A binder for this site on a BrnT family toxin had to cover greasy side chains, presented by a β-sheet and a neighbouring helix, while accommodating the charged groups and exposed loop backbone around them. Burying hydrocarbon is generally favourable, but a polar group that loses its water needs a partner in return.

The target sequence was: MIKFDWDPAKAASNLRKHGVSFEEAKSVFYDEFAIQFYDASHSSDEERFLMLGMSSGAHLLLVCHCERDSGGVIRIISARKATQHESSFYGQ

The starting design, a helical minibinder of 81 residues, was: MSEVLKKLKELEEEIKKIKNKEDAKRVAKKIKKFVREYDVEDYSDEEDYQYVYILLLFRQKIAKIEGNAKGPGLFKEYFPQ

Folding the sequences together gives this model.
């Protein structure tokens, strides 16, 4: 079982701005076909990664996350629906 | 077109030309220099979408070079700290 955490205030603002709950975003990490890639913009103390994957709500999402406890916990930072161009990479 | 978008499109073209690990390392350094110079917190939606697109394209190039390698650490090792 994958362990997740997040800032509740960030989850609330993300839901208002993007219409995506972090509960739905969690489900992307169970998509075996998801694409994970490094986000070079935050490489200092807490490296950030992006996940392009299918959610439990049948949406293709882009989820920004970092790893905690030596990879034992995934911290969700933001989530939104993927654009059409981003979606073209899924299933490649 | 904004200066950020112009530089992102230049990076896109350089990513398309990557043929080997040495190319990938050179381009990764340019991407890192770019994100140090232009704070991602200041990007418009269009700039953010283009930024994520070039990261996806870069990952795709690396996957071909590494023979379908997977995992979040692969792109990381190409970038300077």

All the structures and binding outcomes described here came from computer models, and none was measured.

At the start, the binder's third helix lay across the target's Phe37, Leu62, Glu86 and Phe89. Its second helix met the target loop around Ala40 and Ser41, and its fourth reached the target's Tyr38 and Glu47. A script chose the mutations, all in the binder, and each candidate was built on the current lead and compared with it.

The first candidate, V35L, scored about level with the starting design and was not kept. Valine, in the binder's second helix, rested against the target's Ala40 and Ser41, and leucine did the same. The extra carbon found no new partner, so this position apparently had room for it but little use for it.

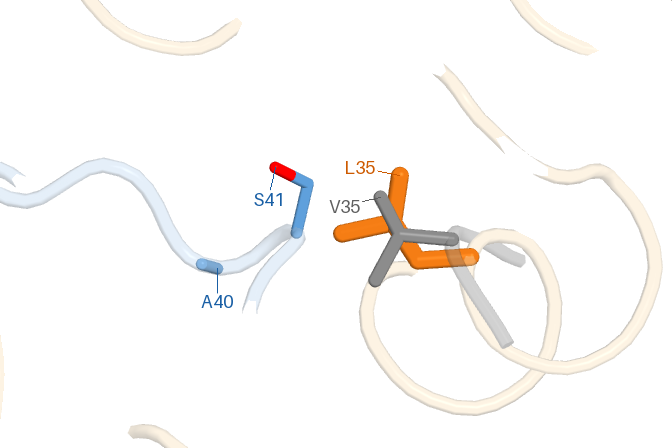
V35L beside the target's Ala40 and Ser41, with the old side chain in gray, the new one in orange and target residues in blue. The close-ups each come from a single predicted structure, whose polar contacts are dashed; the text goes by what most predictions agree on, which may be fewer bonds.

Combining I31T, D48T and L56I was predicted to be very harmful. In the binder, Ile31 had only grazed the target's Ala40, Asp48 had paired with the target's Arg80, and Leu56 had sat against the target's Phe37, Glu86 and Phe89. The candidate could not be placed reliably on the target. A lost charge pair or a reshaped central side chain might have been responsible, but the effects could not be separated.

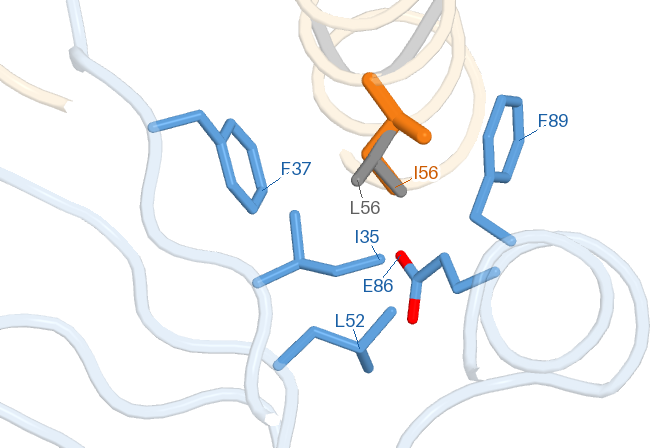
L56I, overlaid on the earlier design's pose, with the target's Phe37, Leu52, Glu86 and Phe89.

Y51T scored far below the starting design. From the binder's third helix, the tyrosine had hydrogen-bonded to the target's Asp39 and the backbone of Ser41, while lying against that serine. Threonine barely reached Ser41, and the binder also lost its Lys32 hydrogen bond and Asp48 salt bridge. A hydroxyl alone was evidently insufficient: the long aromatic side chain probably served to deliver it to the loop.

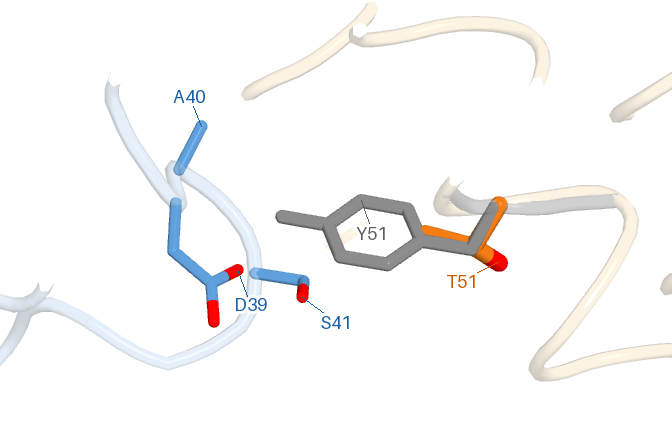
Y51T with the target's Asp39, Ala40 and Ser41.

With D48Y, Y49N and G73Y together, the next candidate scored above the starting design and became the current lead. The binder's new Tyr48 gave up the salt bridge and only brushed the target's Leu50, Leu62 and Arg80. Next door, asparagine hydrogen-bonded to Arg80, where tyrosine had merely rested against it, and stayed in touch with the target's Thr83.

In the fourth helix, glycine had made no lasting contact, whereas Tyr73 lay on the target's Phe49 and hydrogen-bonded to its Glu67. The binder's Leu56 also gained the target's Leu52. Broader coverage of the sheet was a plausible explanation, though no single mutation could be credited.

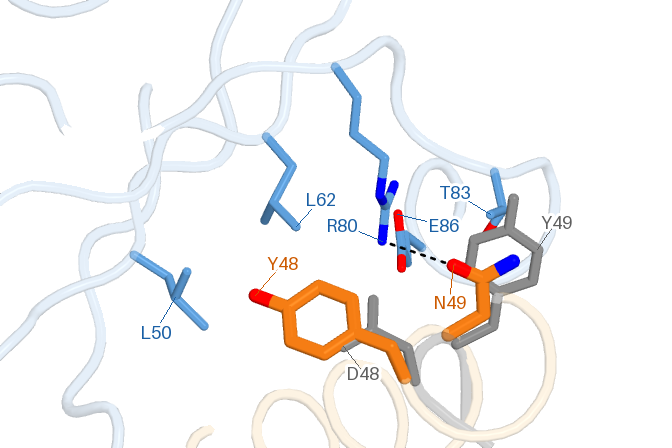
Y49N and D48Y near the target's Leu50, Leu62, Arg80 and Thr83.

V35K, D45F and P72E were expected to hurt badly as a set. The binder's Val35 had touched the target's Ser41, its Asp45 had been at the fringe of the target's Lys17, and its Pro72 had nestled against the target's Gln36, Phe37 and Phe49. No convincing binding arrangement emerged. Putting a carboxylate against two aromatic rings was one possible cause among the three changes.

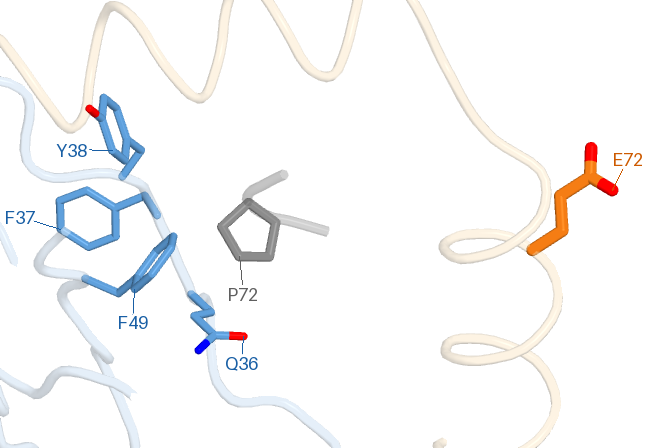
P72E, overlaid on the earlier design's pose, with the target's Gln36, Phe37, Tyr38 and Phe49.

The candidate carrying K32E, N49Q and L56I also scored far below the current lead. Glutamate could not donate the hydrogen bond that the binder's Lys32 had made to the backbone of the target's Ala40. Glutamine, one carbon longer than asparagine, kept the target's Thr83 but lost the bond to Arg80. Isoleucine, branching closer to the backbone than leucine, held the target's Phe37, Glu86 and Phe89 but let go of Leu52. Any of these losses could have contributed.

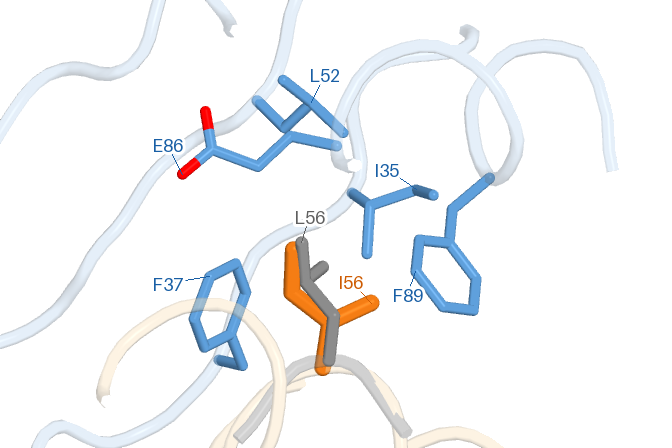
L56I among the target's Ile35, Phe37, Leu52, Glu86 and Phe89.

L74E was predicted to be helpful, and this candidate became the current lead. Neither leucine nor glutamate at this fourth-helix position made a steady contact with the target, and the only change elsewhere was that the binder's Val52 slipped off the target's Phe37. The contacts did not explain the gain. Glutamate may simply have suited that part of the binder's own surface better.

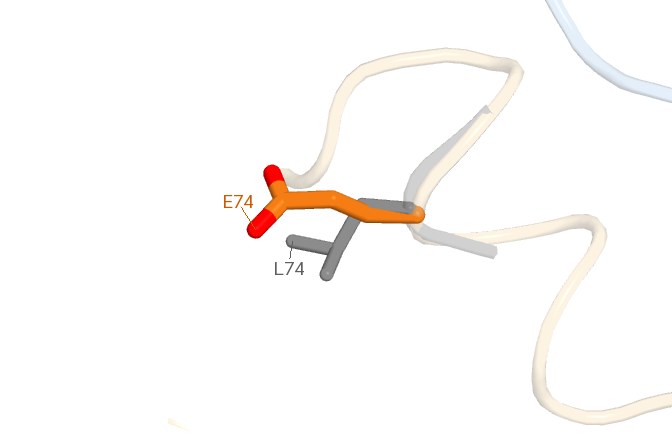
L74E, with no target residue near enough to be drawn.

Next came L56Y, Q60Y and Y73R, together predicted to be strongly harmful. The binder's Leu56 had fitted among the target's Phe37, Leu52, Glu86 and Phe89, with Gln60 also on Phe89, while Tyr73 had engaged the target's Phe49 and Glu67. The model found no dependable placement. Two added rings may have crowded the surface around Phe89, although replacing Tyr73 could have mattered too.

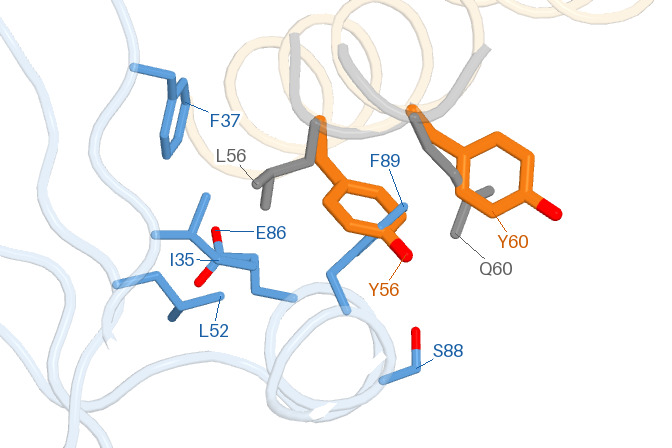
L56Y and Q60Y, overlaid on the earlier design's pose, near the target's Phe37, Leu52, Glu86 and Phe89.

V52W with L56V and F75I scored far below the current lead. The binder's Val52 had sat against the target's Leu50, Leu62 and Glu86; tryptophan kept the leucines, left Glu86 and extended to Cys64, Ser78 and Arg80. Valine at 56 traded the target's Leu52 and Glu86 for Leu62, and isoleucine at 75 kept the target's Tyr38 but not Phe37. The binder's Leu55 and Leu57 also came away from the target's Phe37 and Phe89, respectively. The tryptophan's wider reach may have come at the expense of the whole helix's fit.

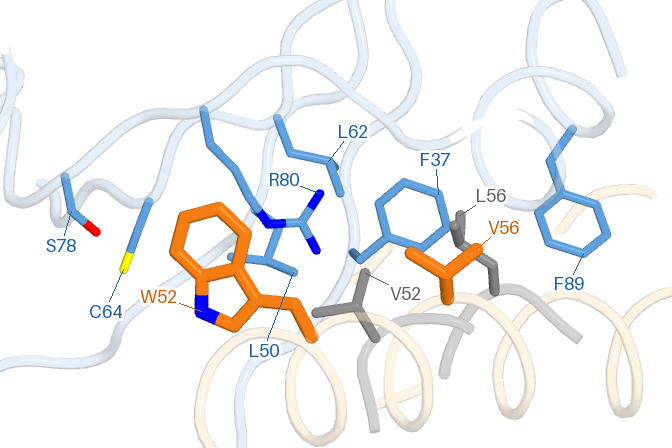
V52W and L56V with the target's Phe37, Leu50, Leu62, Cys64, Ser78, Arg80 and Phe89.

A severe penalty was likewise predicted for L56T, Y73W and F79R, a combination expected to hurt enough that no reliable complex was obtained. Threonine put a shorter, polar group at the binder's central leucine position, and tryptophan removed the hydroxyl that had bonded to the target's Glu67. Arginine brought charge to the binder loop where Phe79 had covered the target's Tyr38 and Ala40. Each was a credible liability.

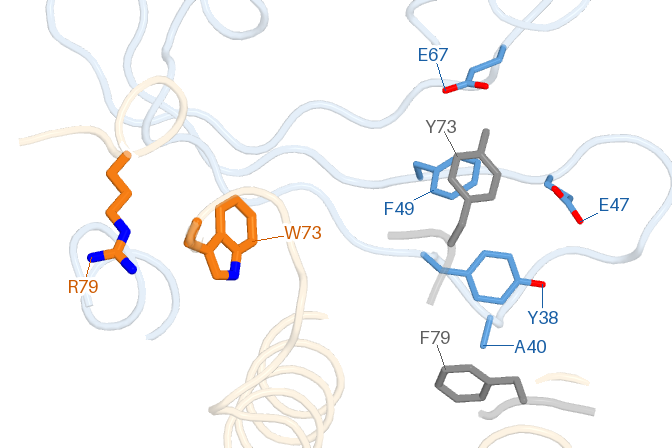
Y73W and F79R, overlaid on the earlier design's pose, near the target's Tyr38, Ala40, Phe49 and Glu67.

On its own, F75I was predicted to be harmless, though it did not displace the current lead. The fourth-helix phenylalanine had touched the target's Phe37 and Tyr38, and isoleucine retained only Tyr38. Meanwhile the binder's Val52 regained Phe37 and its Pro72 picked up Tyr38, perhaps in compensation. This pointed to V52W, L56V or both as the main trouble in the earlier combination.

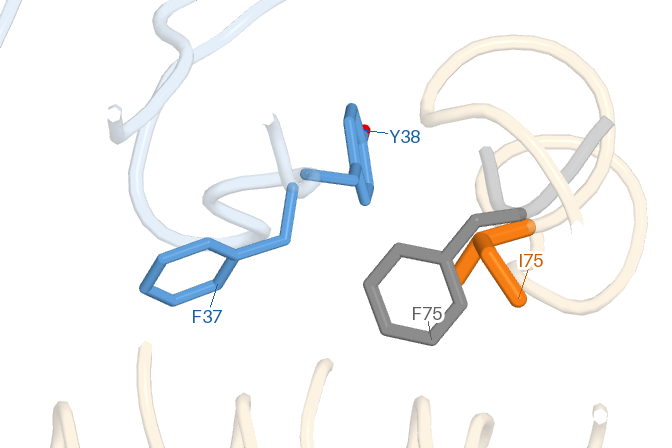
F75I beside the target's Phe37 and Tyr38.

The single mutation V52E scored far below the current lead. Glutamate stayed against the target's Leu50 and Leu62, lost Glu86 and formed a salt bridge with Arg80. The binder's Lys32 and Tyr51 also lost backbone hydrogen bonds to the target's His42 and Ala40, respectively. The new ion pair probably could not repay the cost of stripping water from a carboxylate between leucines, near the target's acidic Glu86.

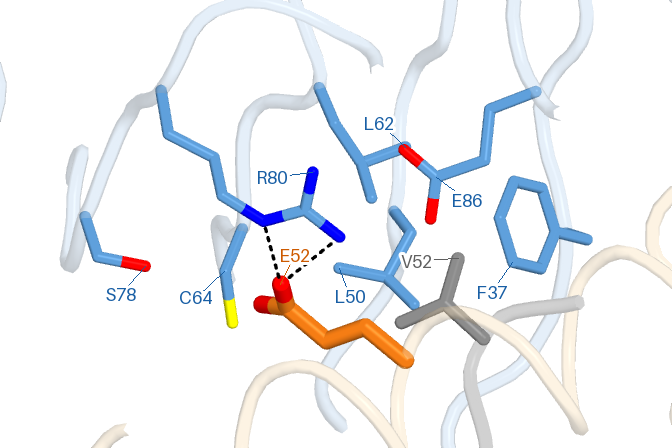
V52E with the target's Leu50, Leu62, Arg80 and Glu86.

Y53E was expected to hurt, though less severely. From the binder's third helix, tyrosine had spanned His85 and Phe89 on the target's helix, whereas glutamate touched only His85. A short, charged side chain was presumably a poor substitute for a ring against the nonpolar face of Phe89.

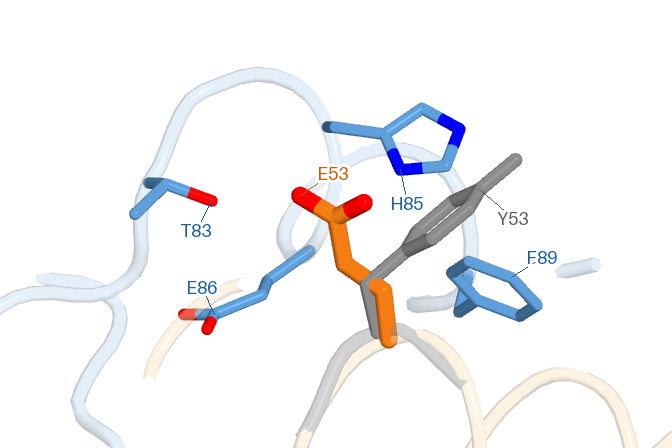
Y53E near the target's His85, Glu86 and Phe89.

R59A, Y73A and F75K together scored below the current lead. The binder's Arg59 had lain along the target's Ile35 and Phe37, and alanine scarcely reached Phe37. Alanine at 73 lost the target's Phe49 and Glu67, while lysine at 75 held neither Phe37 nor Tyr38. All three uncovered hydrophobic surface on the sheet, a likely reason for the decline, but their shares were unknown.

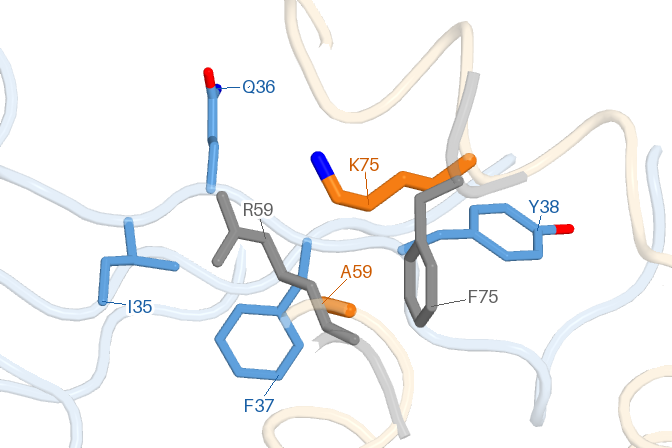
R59A and F75K with the target's Ile35, Gln36, Phe37 and Tyr38.

Shortening a binder loop residue with E41D was predicted to be harmless, and the current lead stayed. Glutamate had formed a salt bridge with the target's Arg48, while aspartate made no persistent contact. That bridge seemed to be worth little, as is common where water competes for both charges.

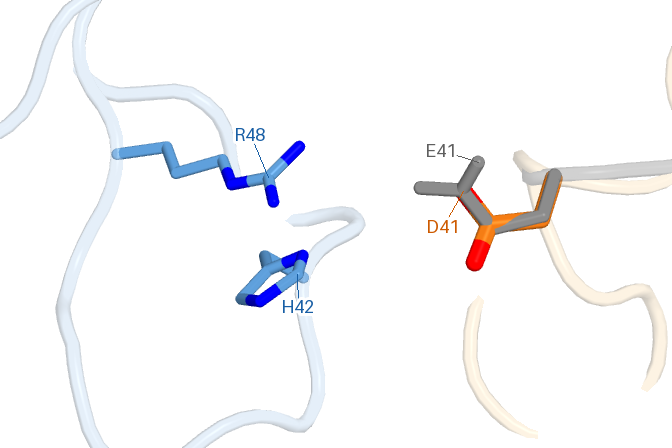
E41D near the target's His42 and Arg48.

P72S scored below the current lead. Serine preserved the proline's contacts with the target's Gln36, Phe37 and Phe49 and even added a hydrogen bond to Gln36. However, the binder's nearby Phe75 came off the target's Phe37 and Tyr38. Proline's rigid, nonpolar ring may have both suited this aromatic patch and held the fourth helix in position.

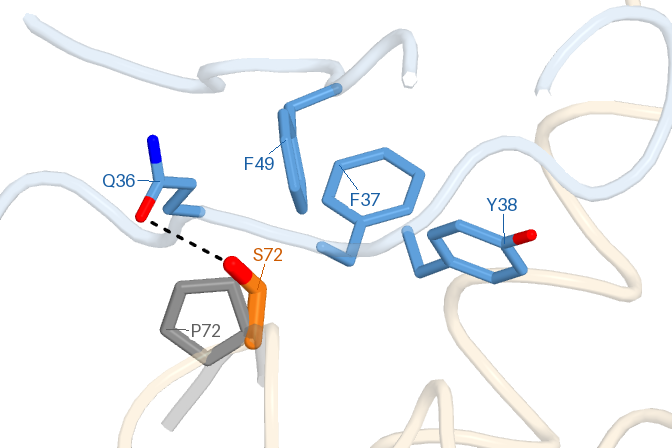
P72S with the target's Gln36, Phe37, Tyr38 and Phe49.

Removing a charge with E41Q left the score essentially unchanged, and the mutation was not kept. Glutamine matched the length of the binder's glutamate but had no stable interaction with the target's Arg48. Together with the aspartate result, this suggested that the salt bridge was dispensable.

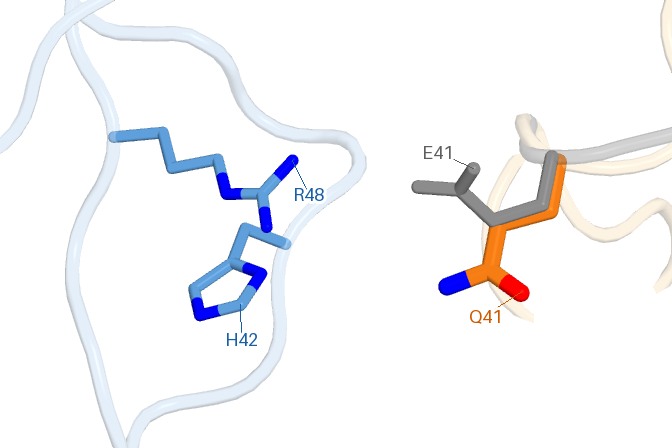
E41Q near the target's His42 and Arg48.

The combination of Y51H, L57I and K76F was predicted to be very harmful. Histidine kept the hydrogen bond to the target's Asp39 but lost the tyrosine's backbone bonds to Ala40 and Ser41. Isoleucine still touched the target's Phe89, as leucine had. Phenylalanine lay against the target's Tyr38 and Glu47 but could not replace the lysine's salt bridge to Glu47. The weakened grip on the loop echoed Y51T, although the lost charge pair could also have counted.

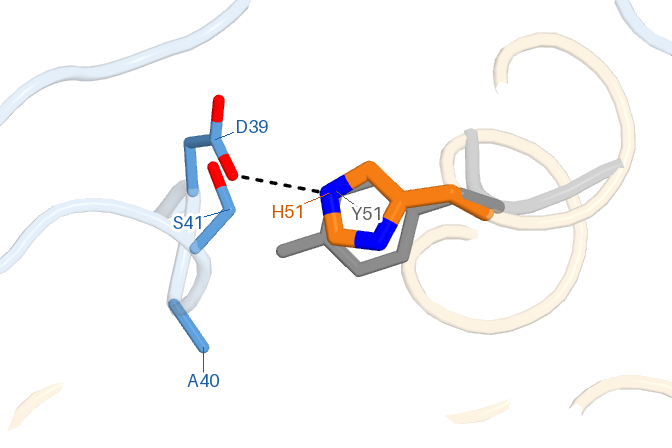
Y51H with the target's Asp39, Ala40 and Ser41.

N20T, V27I and Y53F scored on a par with the current lead and were not carried forward. Binder positions 20, in a loop, and 27, in the second helix, had no lasting target contact before or after. Phenylalanine at 53 covered the target's His85 and Phe89 just as tyrosine had. Set beside Y53E, this implied that the ring mattered and its hydroxyl did not.

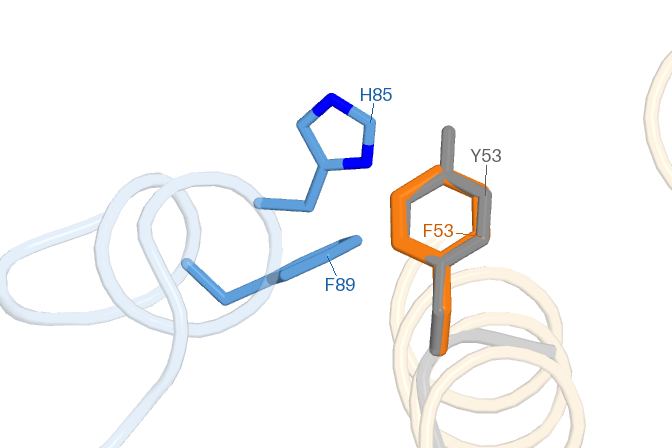
Y53F against the target's His85 and Phe89.

The best design overall carried D48Y, Y49N, G73Y and L74E. It scored far above the starting design, and its interface was predicted with confidence.

Its sequence was: MSEVLKKLKELEEEIKKIKNKEDAKRVAKKIKKFVREYDVEDYSDEEYNQYVYILLLFRQKIAKIEGNAKGPYEFKEYFPQ

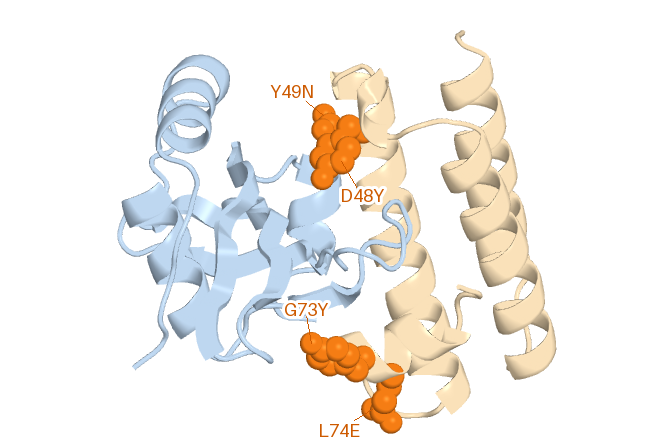
The final complex, with the target in pale blue, the binder in pale orange and the side chains changed from the start as orange spheres.

The predictions favoured a closely fitted hydrophobic centre on the binder's third helix. That meant compact valine at 52 against the target's Leu50 and Leu62, an aromatic ring at 53 over His85 and Phe89, and leucine at 56 between Phe37, Leu52 and Phe89. Every candidate that replaced the binder's Leu56 scored far lower, although it was never changed alone. On the fourth helix, the models preferred proline at 72, while position 75 accepted either phenylalanine or isoleucine.

Around that centre, the predictions favoured polar groups with the right reach, most clearly the binder's Tyr51 bonding to the target's Asp39 and the adjoining loop backbone. Support came only from combined mutations for the binder's Lys32 at that loop, Asn49 at the target's Arg80, Tyr73 at Phe49 and Glu67, and Lys76 at Glu47. Away from the interface, glutamate was preferred to leucine at binder position 74, and positions 35 and 41 tolerated the conservative changes tried.

The changes to avoid, by these predictions, were acids at binder positions 52 and 53, a shorter side chain at 51, and probably extra bulk in the centre. A new salt bridge or hydrogen bond was not expected to help when it came at the cost of the surrounding nonpolar fit.